# Side-chain swaps in an antibody against L-rhamnose mutarotase

The target was L-rhamnose mutarotase from Burkholderia orbicola: METIAFRMHLHPGKRDEYRRRHDAIWPELADALRAAGISDYWIFLDDDTHHLFAVLKRPADHRIAQLAETDVMRRWWAYMADLMATGPDGRPVEKALEPMFHLE

The starting antibody Fv, numbered sequentially along each chain, was: VH: EVQLVESGGGLVQPGGSLRLSCAASGFDVYYSEMNWVRQAPGKGLEWVANIEQESDKTYYVDSVRGRFTISRDNAKNSLYLQMNSLRAEDTAVYYCARIDHFFFSDSDFYLDYWGQGTLVTVSS VL: DIQMTQSPSTLSASVGDRVTITCRASQSISNKLAWYQQKPRKAPKLLIYKASILKSGVPSRFSGSGSGTEFTLTISSLQPDDFATYYCQQGDSLPLTFGGGTKVEIK

Backbone model:
Amino acid sequence: METIAFRMHLHPGKRDEYRRRHDAIWPELADALRAAGISDYWIFLDDDTHHLFAVLKRPADHRIAQLAETDVMRRWWAYMADLMATGPDGRPVEKALEPMFHLE
Amino acid sequence: EVQLVESGGGLVQPGGSLRLSCAASGFDVYYSEMNWVRQAPGKGLEWVANIEQESDKTYYVDSVRGRFTISRDNAKNSLYLQMNSLRAEDTAVYYCARIDHFFFSDSDFYLDYWGQGTLVTVSS
Amino acid sequence: DIQMTQSPSTLSASVGDRVTITCRASQSISNKLAWYQQKPRKAPKLLIYKASILKSGVPSRFSGSGSGTEFTLTISSLQPDDFATYYCQQGDSLPLTFGGGTKVEIK
């Protein structure tokens, strides 16, 4: 199990809608995330900068790369694309974060 | 619709300078790792330079270090390659290309969009 | 730097043939390998990343396999649109490095 973190970029004024859509996350997507090996997935907002900070756990044999090409994941990205900075295929822009400290 | 359009290629003498531009649309260059890749006539692909997403950090292949400078202008959504002290072996088609870091990955480098290229010929 | 050795350099095949192209890395790159297709006077096009994942819109006759140092690209039944040059590329570290290319020609 490894922990990874990354940040994404919410458009100004989209805080409540972002939360609302995740509160109603599609069961198919939640199942797909778990099937890919994702667990303990948190997204935090720094609303002063509009940065979303995500932290999650995944096993060494995770299937996250395969998840990215699934219909449900791509539909979710298309659904969320109006709220945040995205690449050309609608996937949220991500910036990887370096682990600096872990206390067990 | 993604487009990457290179310009600024041409004929230049050894020791000369040339500035390549890449105009991007359909995504923000600030939020992408942007690259130059070149291909000498009849030869394979050679990565040249990279500028990091959301940063001024840059990387170069050894043969161009100190002679070439990659940069971007976020307001114009454009990528540049300033080429100085040009040599005959720099003759190539130059492509600008985008890395989109794979979902939840911080270390994978795949070039998912490419421009059509601009030809640089360095000849006496 | 990670050297990528690609073979064969040229391959003659007929429509319908199964085509296999191999790529060897000078050190382990895990699964961080991409395959590109390039047609004359065109930019390369990404086909496969992470050794085996097809980019959206790429025909299912293309497949990739391998990990560590040895990788293959397979075209299960060659089509007229598939006559092109193919490159592997390691995506593990900078400088990015490409194989020398495999030109797939009409027999």
């Amino acid at each position: 199990m490894e922990t990874i973190a990354f940040r994404m970029h919410l458009h100004p004024g989209k805080r409540d809608e972002y939360r609302r859509r995740h509160d109603a996350i599609w069961p198919e997507l939640a199942d797909a995330l778990r099937a890919a090996g994702i667990s303990d997935y948190w997204i935090f907002l720094d609303d002063d900068t509009h940065h979303l900070f995500a932290v999650l756990k995944r096993p060494a044999d995770h299937r996250i790369a395969q998840l990215a090409e699934t219909d449900v994941m791509r539909r979710w990205w298309a659904y969320m694309a109006d709220l945040m900075a995205t690449g050309p295929d609608g996937r949220p822009v991500e910036k990887a974060l370096e682990p600096m400290f872990h206390l067990e | 619709e993604v487009q990457l359009v290179e310009s600024g290629g041409g004929l230049v003498q050894p020791g000369g300078s040339l500035r390549l531009s890449c105009a991007a649309s359909g995504f923000d260059v600030y939020y992408s790792e942007m690259n130059w890749v070149r291909q000498a006539p009849g030869k394979g692909l050679e990565w040249v330079a990279n500028i990091e997403q959301e940063s001024d950090k840059t990387y170069y292949v050894d043969s161009v270090r100190g002679r070439f400078t990659i940069s971007r202008d976020n307001a114009k959504n454009s990528l540049y390659l300033q080429m100085n002290s040009l040599r005959a072996e720099d003759t190539a088609v130059y492509y600008c290309a985008r890395i989109d870091h794979f979902f939840f990955s911080d270390s994978d480098f795949y070039l998912d969009y490419w421009g059509q290229g601009t030809l640089v010929t360095v000849s006496s | 730097d990670i050297q990528m050795t690609q073979s064969p350099s040229t391959l003659s095949a007929s429509v319908g043939d199964r085509v296999t192209i191999t790529c060897r890395a000078s050190q382990s790159i895990s699964n961080k390998l991409a395959w590109y297709q390039q047609k004359p006077r065109k930019a390369p096009k990404l086909l496969i990343y992470k050794a085996s994942i097809l980019k959206s819109g790429v025909p299912s006759r293309f497949s990739g396999s391998g990990s560590g140092t040895e990788f293959t690209l397979t075209i299960s039944s060659l089509q007229p649109d598939d006559f092109a040059t193919y490159y592997c590329q390691q995506g593990d570290s900078l400088p990015l490095t490409f194989g020398g290319g495999t030109k797939v020609e009409i027999k």

Every structure and binding change described here was predicted by computation rather than measured.

## Light L54Y

The first candidate, light L54Y in CDR-L2, ranked about level with the starting sequence. The leucine had only grazed target E69, and the tyrosine found no lasting partner, so the larger ring apparently had little to reach. The swap was set aside.

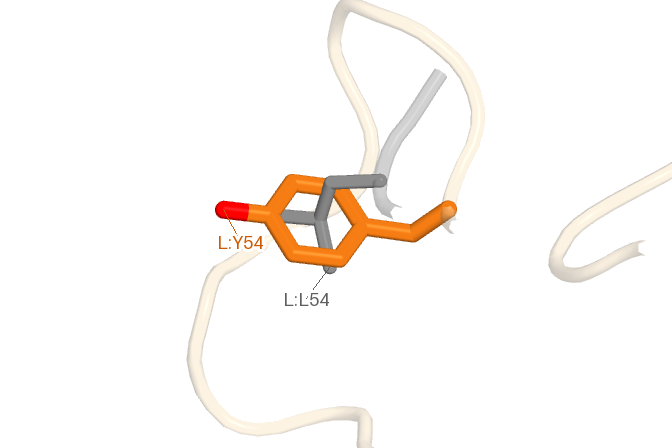
Light L54Y is shown with the old side chain gray and the new one orange, with no target residue (blue in other close-ups) near enough to draw. Here and below, any dashes link polar atoms that lie close in one sampled model; the text goes by what most predictions agree on, which may be fewer bonds.

## Light Y49R

Light Y49R, a framework swap, left predicted binding essentially unchanged. The tyrosine had rested against target E69 and hydrogen-bonded to it, whereas arginine made no stable contact despite its complementary charge. Heavy Y113 also left target P88. These contacts seemed dispensable, and the parent sequence stayed.

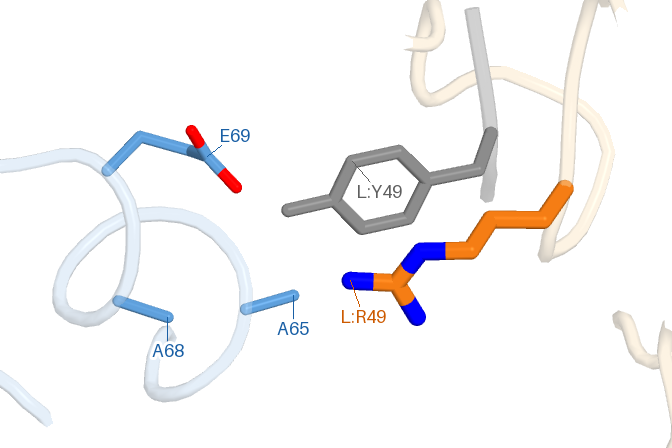
Light Y49R is shown with target A65, A68 and E69.

## Light I53Y

The calculation was indifferent to light I53Y in CDR-L2. Tyrosine lay against target A65 and Q66, as isoleucine had, and added a hydrogen bond to Q66. Elsewhere, heavy E54 gained packing against target H9 while heavy Y113 lost target P88. The new bond may merely have replaced one to water, and the swap was not kept.

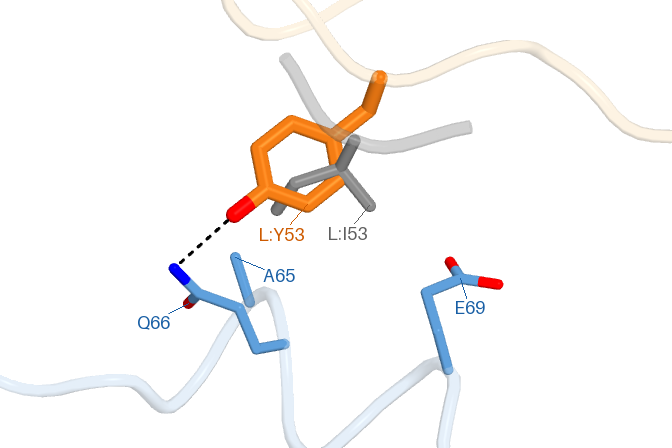
Light I53Y is shown with target A65, Q66 and E69.

## Light K50M

Light K50M, also in CDR-L2, ranked much like the parent sequence and was dropped. Both side chains leaned on target A65, suggesting that the charge mattered little. Heavy F103 traded target I64, L67 and A68 for K95, and heavy F102 picked up target W77 and E94, to no net advantage.

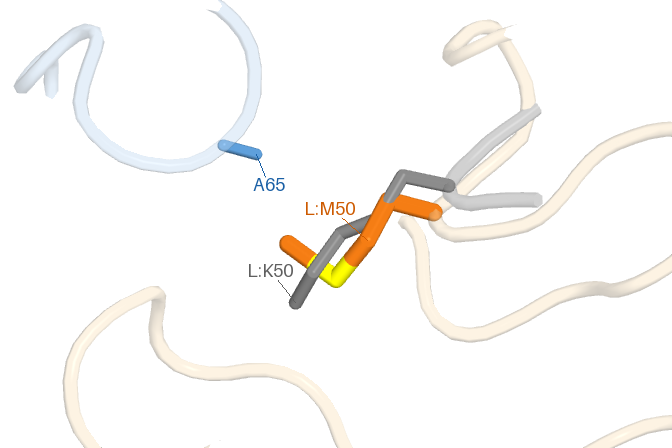
Light K50M is shown beside target A65.

## Heavy E54Y+F103M

Heavy E54Y+F103M, spanning CDR-H2 and CDR-H3, was a far poorer predicted binder. In the parent sequence, heavy E54 formed a salt bridge with target R7 and a hydrogen bond with H9, while heavy F103 sat among target I64, L67, A68, M73 and W77. The candidate could not be placed reliably on the target, so its contacts were unknown. Losing the acid was a plausible cost, but neither swap could be blamed alone, and both were discarded.

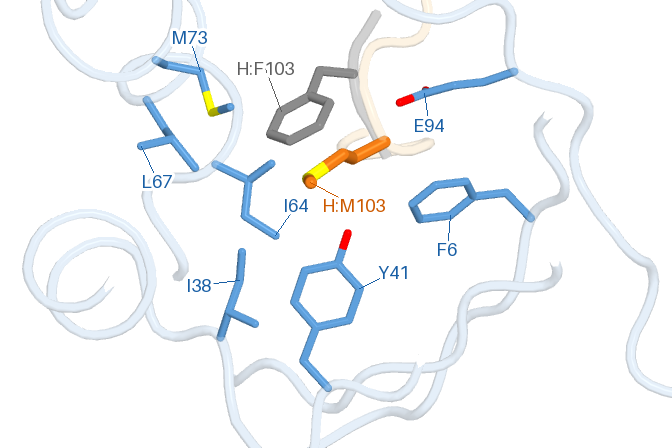
Heavy F103M is shown with target F6, I38, Y41, I64, L67, M73 and E94.

## Heavy F103N

Heavy F103N in CDR-H3 was predicted to improve binding. Asparagine gave up the ring's hydrophobic packing and only brushed target I64, A68, W77, R91 and E94. Its neighbor, heavy F104, took over target L67, M73 and W77, while heavy Y113 lost target P88. The adjacent phenylalanines may have been competing for a pocket that a single ring could fill more comfortably. This candidate became the parent sequence.

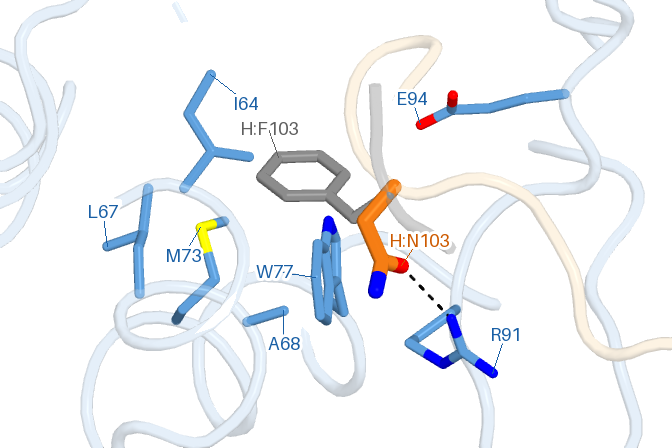
Heavy F103N is shown with target I64, L67, A68, M73, W77, R91 and E94.

## Heavy G26E+D106N

The calculation disfavored heavy G26E+D106N. In CDR-H1, position 26 only skimmed target P88 with either residue. In CDR-H3, the neutral amide gave up the aspartate's salt bridge to target R58, and heavy F104 lost target L33, M73 and W77. That bridge may have helped seat the loop, although the swaps were not tested separately. Neither was kept.

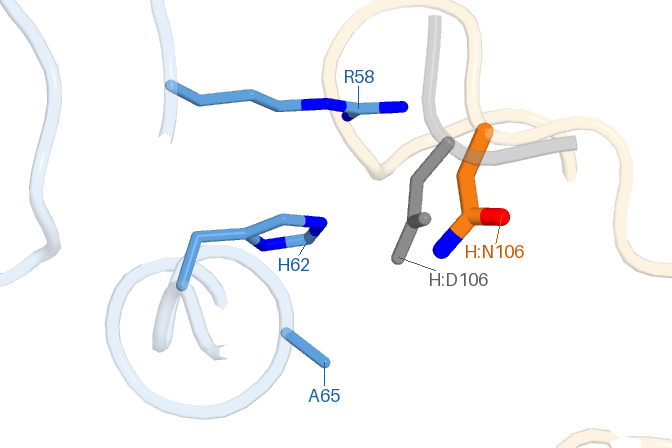
Heavy D106N is shown with target R58, H62 and A65.

## Heavy F102E+N103H

Heavy F102E+N103H in CDR-H3 ranked lower and was set aside. Both positions had been in only light contact. Now the glutamate lay against target A65, and the histidine packed with target W77 and R91 and hydrogen-bonded to R91 and E94. Heavy S105 also gained a hydrogen bond to the backbone of target A5, but heavy F104 lost target W77. The added polar contacts perhaps failed to repay the cost of shedding water and disturbing that ring.

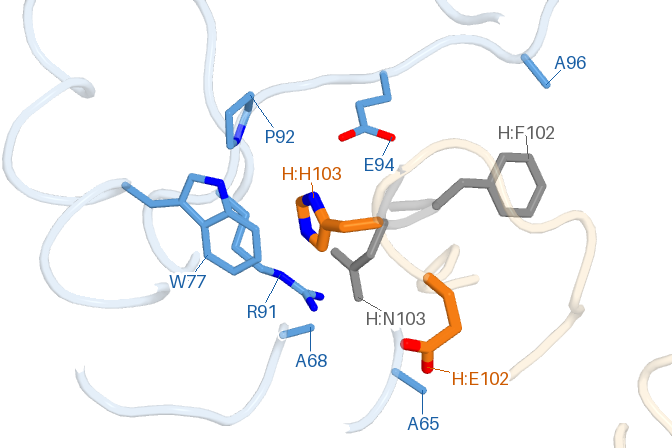
Heavy F102E+N103H is shown with target residues including A65, W77, R91 and E94.

## Heavy E54D

Heavy E54D in CDR-H2 was predicted to impair binding. Aspartate preserved the salt bridge with target R7 but lost the hydrogen bond and packing with H9, probably because it is a methylene shorter. New contacts from heavy F102 to target G87, P92 and V93 did not compensate. The parent sequence kept its glutamate.

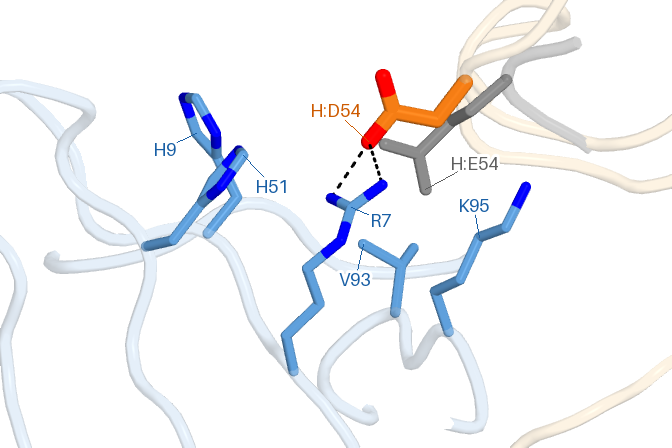
Heavy E54D is shown with target R7, H9, H51, V93 and K95.

## Heavy E54D+D100E

Heavy E54D+D100E ranked far worse than the parent sequence. This time heavy D54 kept both the bridge to target R7 and the bond to H9, and added a bridge to K95. In CDR-H3, heavy E100 paired with target R91 and sat near the like-charged D89, just as aspartate had. The contacts did not explain so large a drop, and the pair was rejected.

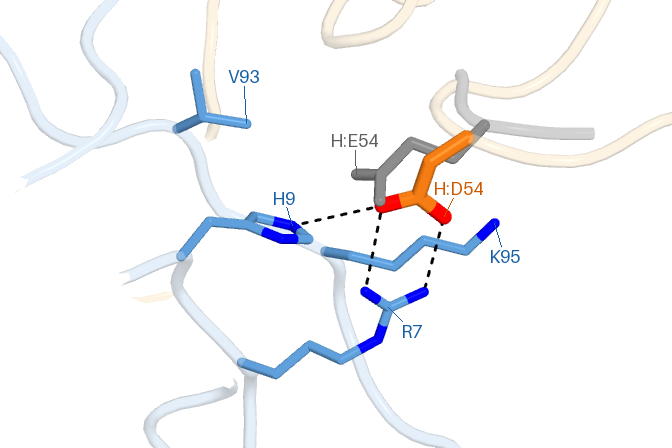
Heavy E54D is shown with target R7, H9, V93 and K95.

## Heavy H101N+F102I

Heavy H101N+F102I in CDR-H3 was neither favored nor disfavored. Histidine had grazed target R91, and asparagine grazed R91 and E94. Isoleucine settled against target E94 and A96, where phenylalanine had scarcely reached E94. These positions seemed tolerant of this pair, but the parent sequence stayed.

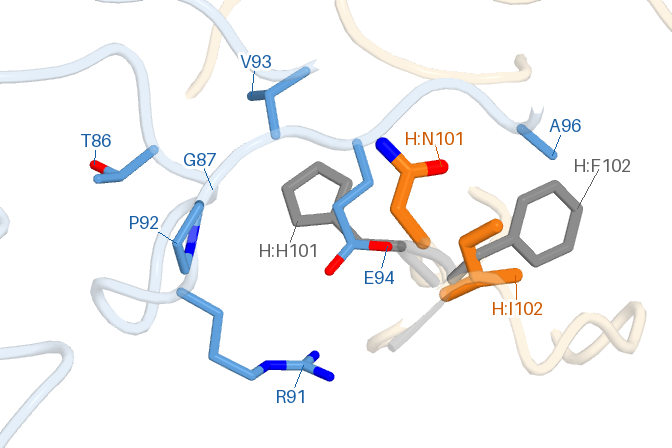
Heavy H101N+F102I is shown with target residues including R91, E94 and A96.

## Light S56A

Light S56A in CDR-L2 made no appreciable difference to the ranking. Either residue lay at the fringe of target E69, so the hydroxyl probably contributed little. Heavy D100 was no longer close to target D89, without evident benefit, and the swap was not retained.

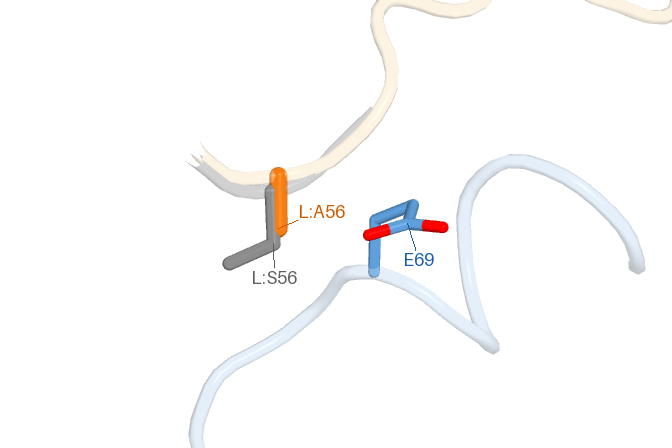
Light S56A is shown beside target E69.

## Heavy E33D+S105G

The calculation favored heavy E33D+S105G, and both swaps were carried forward. Position 33 in CDR-H1 had no persistent target contact before or after. In CDR-H3, glycine lost the serine's packing against target F6 but kept its backbone hydrogen bond to target E94. Glycine may have eased the turn beside heavy F104, but the contacts offered no clear explanation, and neither swap could be credited alone.

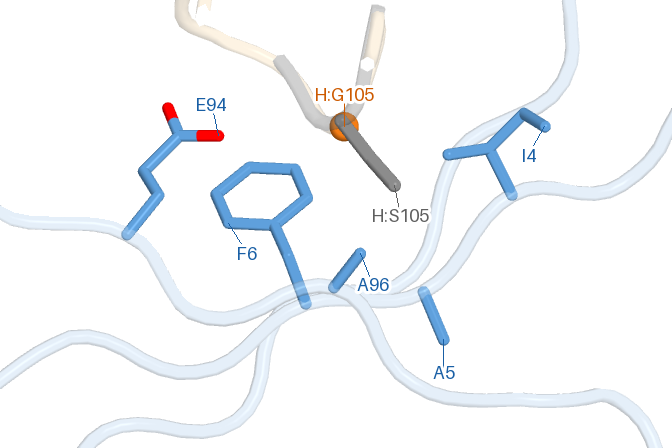
Heavy S105G is shown with target I4, A5, F6, E94 and A96.

## Heavy Q53W+F104I

Heavy Q53W+F104I was strongly disfavored by the calculation. In CDR-H2, tryptophan kept the contacts with target K95 and added packing against H9 and E94, but lost glutamine's hydrogen bond to the E94 backbone. In CDR-H3, isoleucine still touched target F6, Y41 and W77 but no longer reached L33, I38, L56, I64, L67 or M73. Heavy N103 also lost a hydrogen bond it had by then formed to target R91. An underfilled pocket was a likely cause, though not an isolated one. Both swaps were discarded.

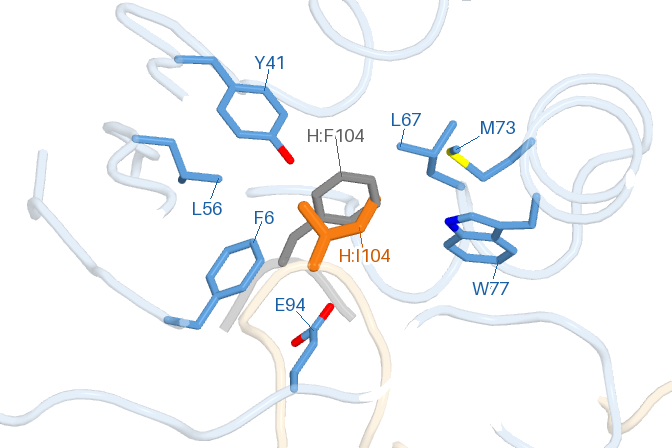
Heavy F104I is shown with target F6, Y41, L56, L67, M73, W77 and E94.

## Heavy S107K

Heavy S107K in CDR-H3 ranked higher and was kept. Serine had hardly reached target A96, whereas lysine lay along it and formed a salt bridge with E98. Its long hydrocarbon stem and charged tip seemed well matched to an alanine near an acid. Heavy H101, F102 and N103 also gained packing against target R91, A96 and A68, respectively.

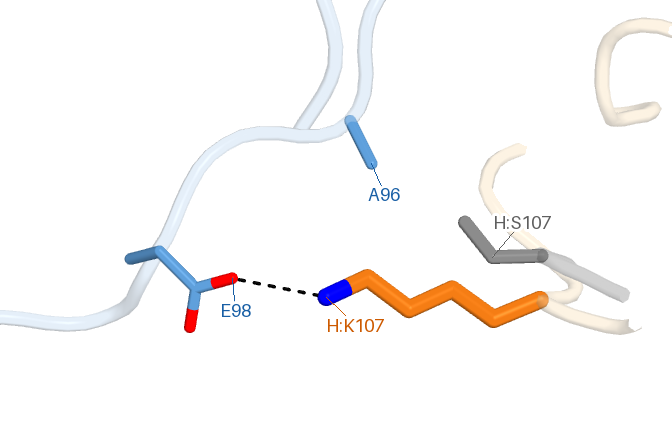
Heavy S107K is shown with target A96 and E98.

## Heavy E33D+F103N+S105G+S107K

The best design combined heavy E33D+F103N+S105G+S107K with the original light chain. It was a far better predicted binder than the start, with a confidently modelled interface.

Its sequence was: VH: EVQLVESGGGLVQPGGSLRLSCAASGFDVYYSDMNWVRQAPGKGLEWVANIEQESDKTYYVDSVRGRFTISRDNAKNSLYLQMNSLRAEDTAVYYCARIDHFNFGDKDFYLDYWGQGTLVTVSS VL: DIQMTQSPSTLSASVGDRVTITCRASQSISNKLAWYQQKPRKAPKLLIYKASILKSGVPSRFSGSGSGTEFTLTISSLQPDDFATYYCQQGDSLPLTFGGGTKVEIK

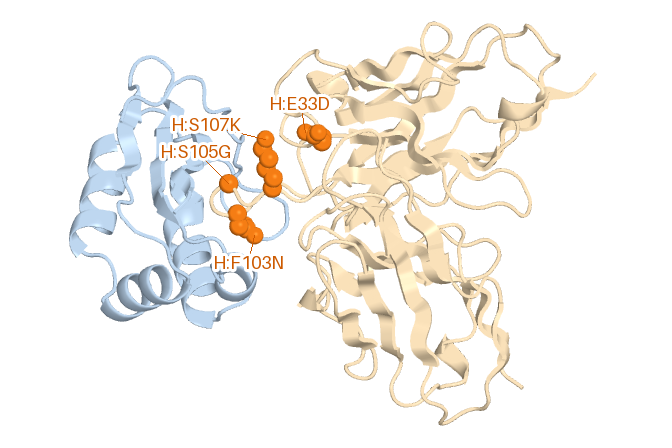
The final complex is shown with the target pale blue, the antibody pale orange and the changed side chains as orange spheres.

The predictions favored a large aromatic side chain at heavy 104, filling the target pocket lined by F6, L33, I38, Y41, L56, I64, L67, M73 and W77. Small neighbors suited it: asparagine at heavy 103 and glycine at heavy 105, the latter tested only alongside heavy E33D.

Around that core, the favored design matched charges, pairing heavy E54 with target R7, heavy D100 with target R91, heavy D106 with target R58, heavy E52 with target K95 and heavy K107 with target E98. Heavy Q53 added hydrogen bonds to target E94 and K95, while the light-chain swaps made little difference.

The predictions argued against shortening heavy E54. Less directly, through paired swaps, they also argued against shrinking heavy F104, neutralizing heavy D106, lengthening heavy D100, or adding polar contacts at the expense of the ring's fit.